Client: The target is a TusA-related sulfurtransferase from Aquificota, possibly a single domain of it: MAENLENINPDIVHDATGTYCPIPITELAKVVKQAKTGQIIELQADDEGAIQDVPAWCETTGNEYLGYIDEDGLLRFFVRKTQE

The starting binder is a nanobody: DVQLQESGGGLVQAGGSLRLSCAASGSISGIFMMGWWRQAPGKEREFVARIFIGGSTYLADSVKGRFTISIDSAENTLALQMNRLKPEDTAVYYCFAVDEDAYWGQGTQVTVSS

The predicted pose of the binder on its target:
């Protein structure tokens, strides 16, 4: 079961709002690459496609998808780096 | 350096079909996602579809049920099967590919006449 997302304190917050596919995913890939294993990344986006893209990226790369929060169109995705 | 070359565009009557292809070459081992955007004259670019190397697909609502996206992993070739084409599908179709950067093709014209 995923932890309550509202209580997660991300290690890295990255703003990809104002962009569309594929930019949120290129930004996520870059941020996760620079993160340390075990760190939690909050990716912020407003592209609805990211709702499908972020979990697909996590599945493809083997990183952990924790879920997202929709705050009136601001999408806050939570990803844990599990690959080195 | 990733190079993308689209092909398969052309003129087709409404209700018809076309299959677009996009061949990727160069430093392609890190690519994890490919897809298509399109741009009609005088309009902003519009997302069409994308596919992850693991097989996950996502298509825009305007093309869902009519278009299918696929990758031939043996040839590193992206395809877009476009069925039941409408005049509003008329656009230049651009292939894209993603590793940590995004790469774009030069586009192929699709024209759907009524």

Where do they meet?

Consultant: Numbering runs sequentially along each chain, without an antibody scheme. The site includes the target's loop residues Tyr20, Cys21 and Pro22, a helical stretch from Ile25 to Lys33, and another from Gly49 to Thr61. The nanobody covers the loop largely with framework residues and reaches the helices with its CDRs. All structures and outcomes here are computed predictions, not measurements.

Client: What does G54N+D101G do?

Consultant: Predicted binding is reduced. In CDR2, Gly54 only grazes target Thr60, whereas Asn54 hydrogen-bonds to target Glu59. In CDR3, Gly101 gives up the aspartate's salt bridge to target Lys30. This pair alone cannot show which replacement is responsible.

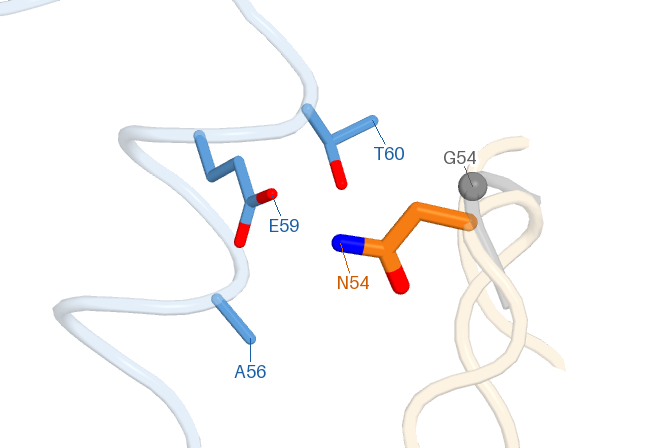
G54N near target Ala56, Glu59 and Thr60, with the old side chain gray, the new one orange and target residues blue. Here and below, any dashes link polar atoms that lie close in one sampled model; the discussion ignores those that don't recur across predictions.

Client: And D101G alone?

Consultant: Predicted binding is essentially unchanged, so the starting design remains the current lead. The bridge to target Lys30 seems dispensable, as Gly101 merely brushes target Thr26. That points to Asn54 as the earlier liability, despite its hydrogen bond.

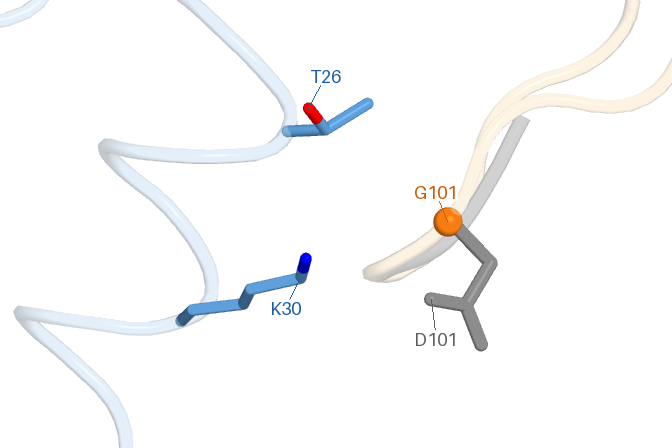
D101G with target Thr26 and Lys30.

Client: How does F52W fare?

Consultant: It underperforms in silico. Phe52 in CDR2 lies against target Asp53, Ala56 and Trp57. Tryptophan keeps these, reaches target Thr60 and hydrogen-bonds to Asp53, but binder Phe32 shifts from target Ala29 to Thr60. The larger ring may disturb its neighbors' fit.

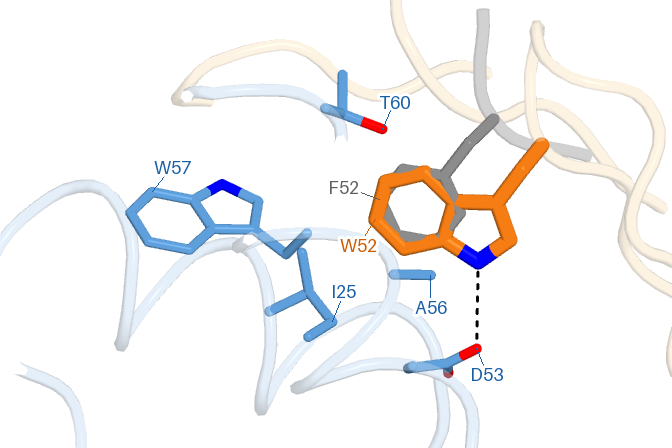
F52W among target Ile25, Asp53, Ala56, Trp57 and Thr60.

Client: What about Y58V?

Consultant: Predicted binding is improved, making this the current lead. Tyr58 in CDR2 rests on target Gly49 and Gln52, while valine keeps only Gln52. The contacts don't explain the gain.

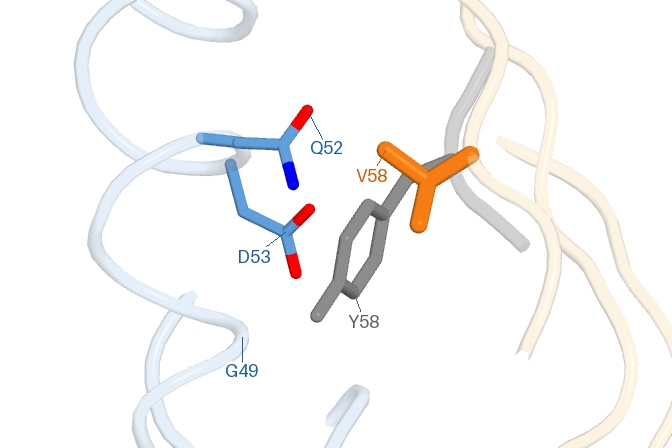
Y58V beside target Gly49, Gln52 and Asp53.

Client: And V58R+E100D on top of that?

Consultant: The variant outperforms the current lead in silico, and both replacements carry forward. Arg58 regains target Gly49, keeps Gln52 and forms a salt bridge with target Asp53. In CDR3, the shorter Asp100 retains glutamate's bridge to target Lys33, with less packing against it. The added charge pair is a plausible cause, but the two contributions aren't separated.

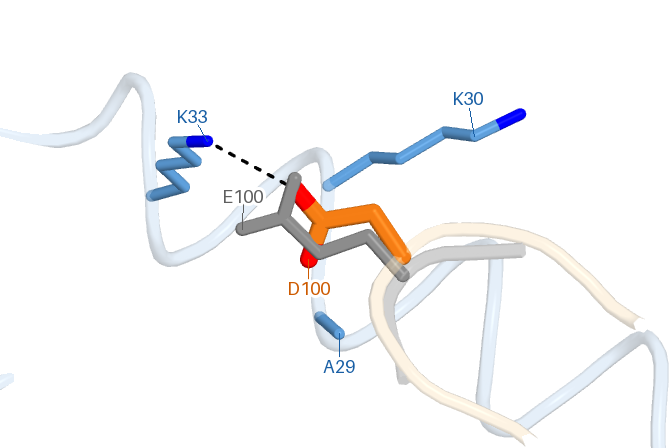
E100D near target Ala29, Lys30 and Lys33.

Client: What happens with M33V?

Consultant: Predicted binding is sharply reduced. Met33 in CDR1 nestles against target Pro22 and Ile25, whereas valine makes no lasting contact. It is probably too short to reach this hydrophobic patch.

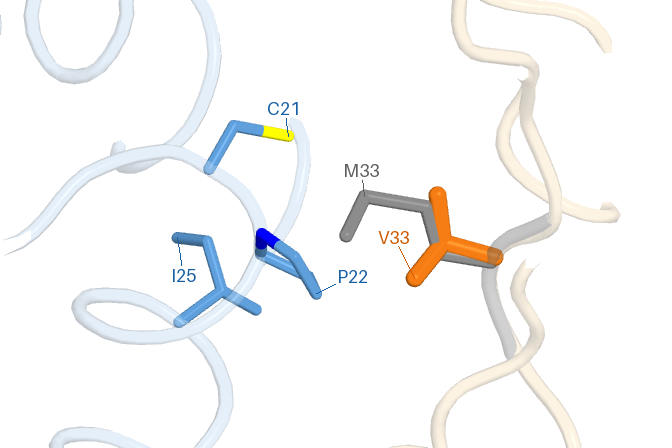
M33V facing target Cys21, Pro22 and Ile25.

Client: And D99F?

Consultant: It underperforms badly in silico. In CDR3, Asp99 only skims target Thr26, and phenylalanine only skims target Trp57. Binder Met33 and Arg50 gain contact with target Cys21, but binder Phe32, Phe52 and Val98 lose target Ala29, Thr60 and Thr26, respectively. The bulky ring may unsettle the surrounding loops.

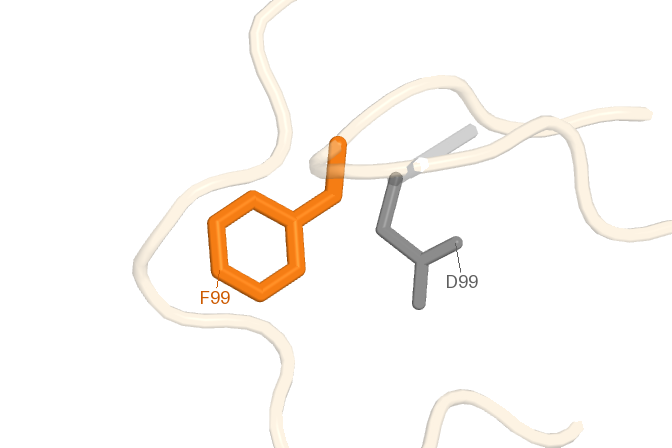
D99F, with no target residue close enough to draw.

Client: What does I53L give?

Consultant: Predicted binding is about level, and the current lead stays. Ile53 in CDR2 leans on target Thr60 and leucine lets go, suggesting that this contact contributes little.

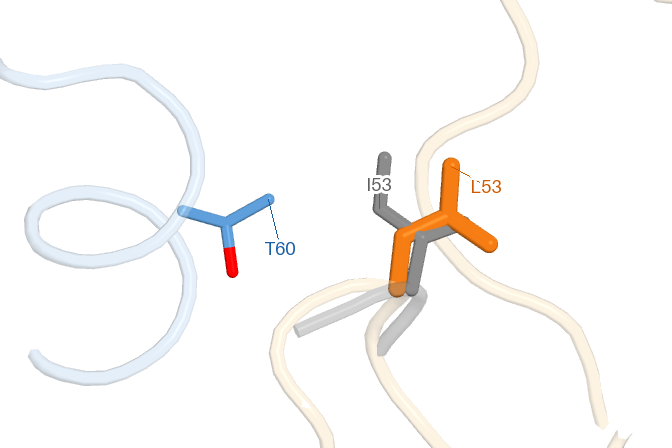
I53L with target Thr60.

Client: How about G54Q+D101S?

Consultant: Predicted binding is effectively unchanged, so neither is kept. Gln54 turns glycine's glancing contact with target Thr60 into packing and a hydrogen bond, while Ser101 drops the bridge to target Lys30. The effects could offset each other, though that bridge already looks optional.

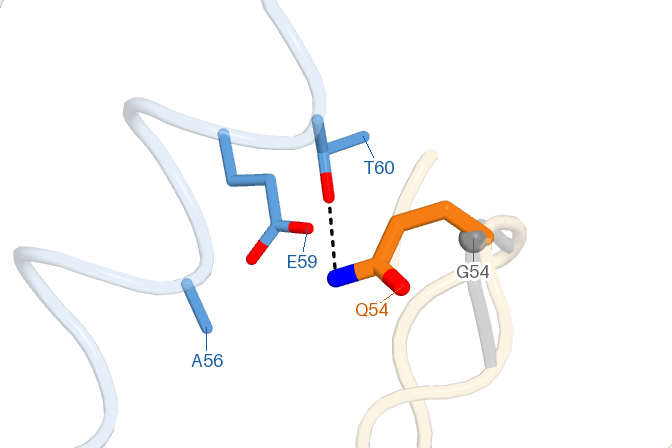
G54Q near target Ala56, Glu59 and Thr60.

Client: And F52Y?

Consultant: Predicted binding is greatly reduced. Tyrosine keeps phenylalanine's contacts with target Ala56, Trp57 and Thr60, but trades packing on target Asp53 for a hydrogen bond to its backbone. As with tryptophan, a larger ring carrying a polar group may fit poorly, and one bond may not repay burying that group.

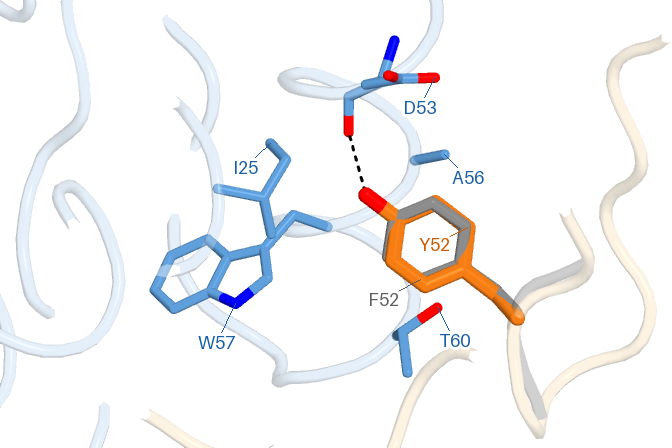
F52Y among target Ile25, Asp53, Ala56, Trp57 and Thr60.

Client: What comes of T57G?

Consultant: This variant underperforms in silico. Thr57 in CDR2 hardly meets target Gln52, and glycine has no stable contact. Binder Arg45 and Arg50 gain contacts with the target loop, but binder Phe52 loses target Asp53 and Thr60. Glycine's flexibility may loosen CDR2.

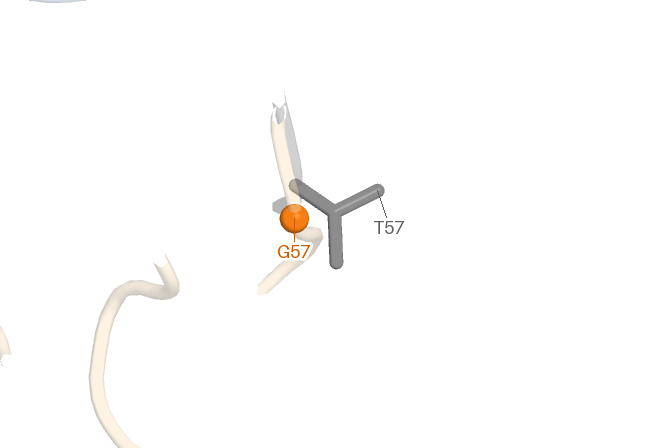
T57G, with no target residue within drawing range.

Client: And R58L?

Consultant: Predicted binding is reduced by a wide margin. Leucine only grazes target Gly49, Gln52 and Asp53, forfeiting arginine's packing and salt bridge, and binder Phe52 loses target Thr60. This supports a real role for Arg58, whose reach and positive charge suit the acidic surface.

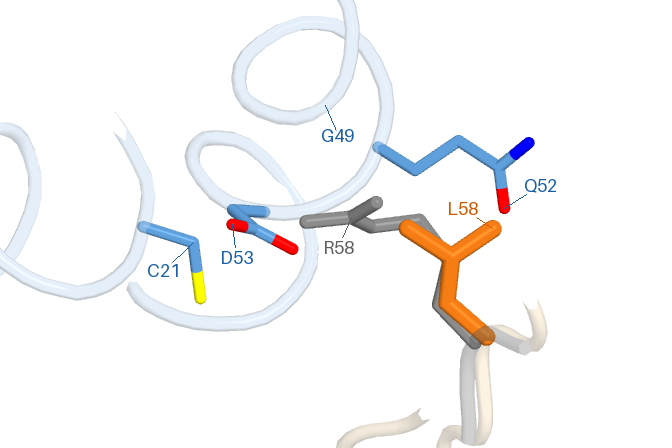
R58L with target Cys21, Gly49, Gln52 and Asp53.

Client: How does M33E compare?

Consultant: It underperforms the current lead in silico. Glutamate abandons methionine's contacts with target Pro22 and Ile25 and lies near target Asp53, where like charges would repel. Binder Phe96 also loses target Cys21, and Phe52 loses target Thr60. Together with valine, this suggests the position needs both length and nonpolar character.

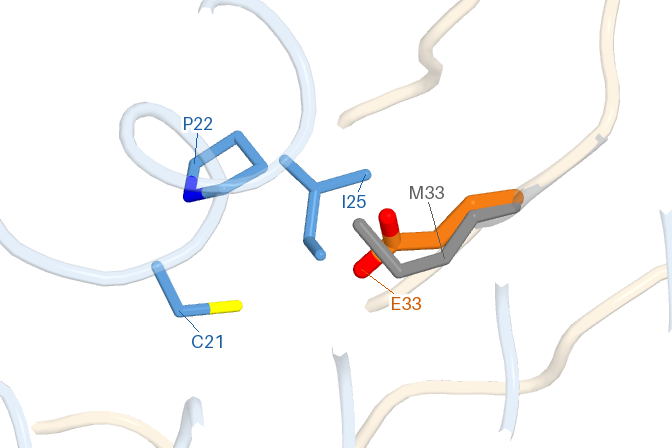
M33E facing target Cys21, Pro22 and Ile25.

Client: What about F96D?

Consultant: Predicted binding is severely reduced. Phe96 in CDR3 covers target Cys21 and Pro22, while aspartate scarcely reaches Pro22. Binder Trp37 picks up that proline, but binder Met33, Phe52 and Val98 each lose a contact. A small, charged side chain likely leaves a gap in the hydrophobic cluster.

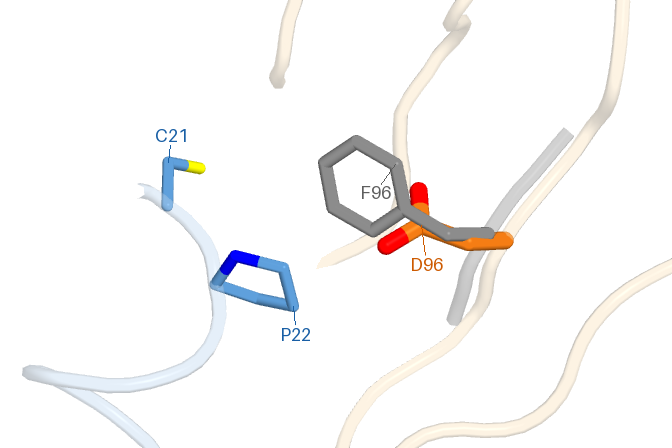
F96D next to target Cys21 and Pro22.

Client: And F32W+F52L?

Consultant: The pair underperforms in silico. Phe32 in CDR1 contacts target Ile25, Ala29 and Trp57. Trp32 leaves Ala29 and spreads onto target Asp53, Ala56 and Thr60, formerly covered by Phe52, while Leu52 makes only faint contact. Binder Met33 loses its hydrophobic patch too. The rearrangement may be the cost, but neither replacement can be singled out.

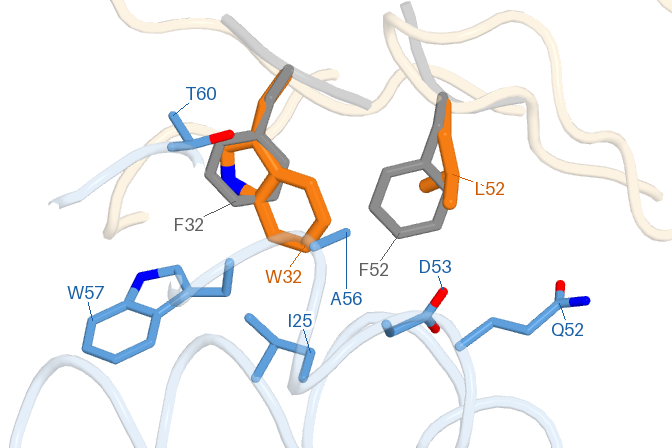
F32W+F52L with target Ile25, Gln52, Asp53, Ala56, Trp57 and Thr60, the old binder laid onto the new pose.

Client: What does F32L do?

Consultant: Predicted binding is improved, and this becomes the current lead. Leucine exchanges phenylalanine's contacts with target Ile25, Ala29 and Trp57 for one with target Thr60, and binder Phe52 loses target Asp53. A smaller side chain may relieve crowding, though the contacts alone don't account for the gain.

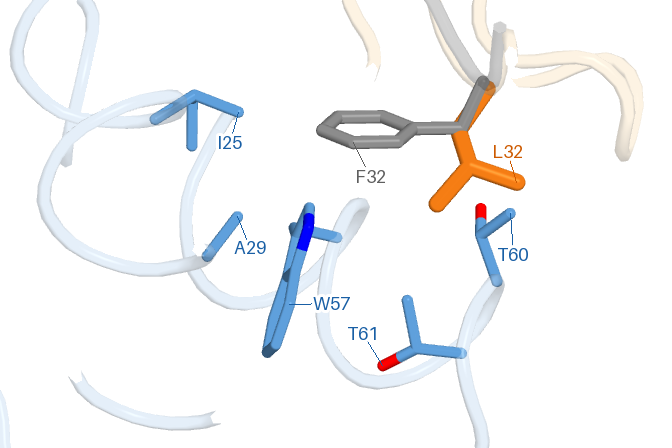
F32L near target Ile25, Ala29, Trp57, Thr60 and Thr61.

Client: And R58E+V98E?

Consultant: It underperforms heavily in silico, and no reliable pose emerges, so new contacts can't be described. In the current lead, Arg58 pairs with target Asp53, and Val98 in CDR3 sits on target Pro22 and Thr26. Glutamates could bring repulsion at the first spot and buried charge at the second, but their shares are unknown.

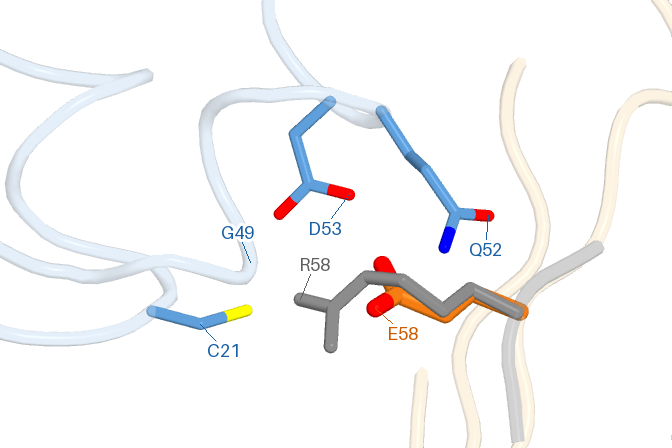
R58E with target Cys21, Gly49, Gln52 and Asp53, the variant laid onto the earlier design's pose.

Client: How does R50Q fare?

Consultant: Predicted binding is reduced. In CDR2, arginine's salt bridge with target Asp53 becomes a neutral hydrogen bond. Binder Phe52 regains contact with that aspartate, which apparently doesn't make up for the missing charge.

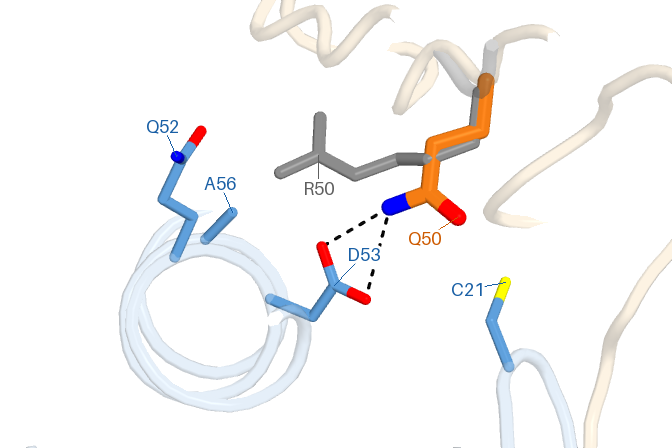
R50Q with target Cys21, Gln52, Asp53 and Ala56.

Client: Which design is best overall?

Consultant: The one carrying F32L+Y58R+E100D relative to the start. Its predicted binding is greatly improved, and its interface is modelled with confidence.

Its sequence is: DVQLQESGGGLVQAGGSLRLSCAASGSISGILMMGWWRQAPGKEREFVARIFIGGSTRLADSVKGRFTISIDSAENTLALQMNRLKPEDTAVYYCFAVDDDAYWGQGTQVTVSS

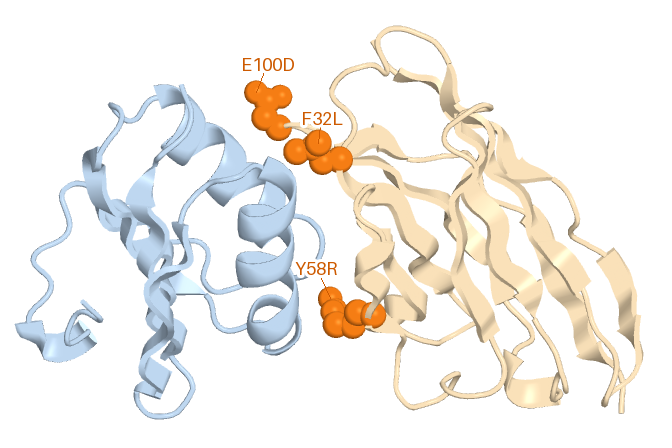
The whole final complex, with the target pale blue, the binder pale orange and side chains that differ from the start as orange spheres.

Client: So what does this target want from a binder?

Consultant: The predictions favor a hydrophobic cover over target Cys21, Pro22 and Ile25, with the binder's long, nonpolar Met33 and aromatic Phe96. Binder Trp37, Phe47, Val98 and Trp104 complete that cover, though none is varied alone. They also favor positive charges at binder positions 50 and 58, both pairing with target Asp53. Against target Ala56, Trp57 and Thr60, they prefer phenylalanine at binder position 52, alongside the smaller leucine at 32. Binder Asp100 keeps a bridge to target Lys33, while the bridge to target Lys30 appears optional.

The predictions disfavor shortening binder Met33, putting acids in the hydrophobic cluster, removing either arginine's charge, and placing tyrosine or tryptophan at binder position 52. Phenylalanine at 99 and glycine at 57 are also best avoided, even though those binder positions hardly meet the target. Extra hydrogen bonds bring no clear predicted benefit here, so fit and complementary charge look like the better guides.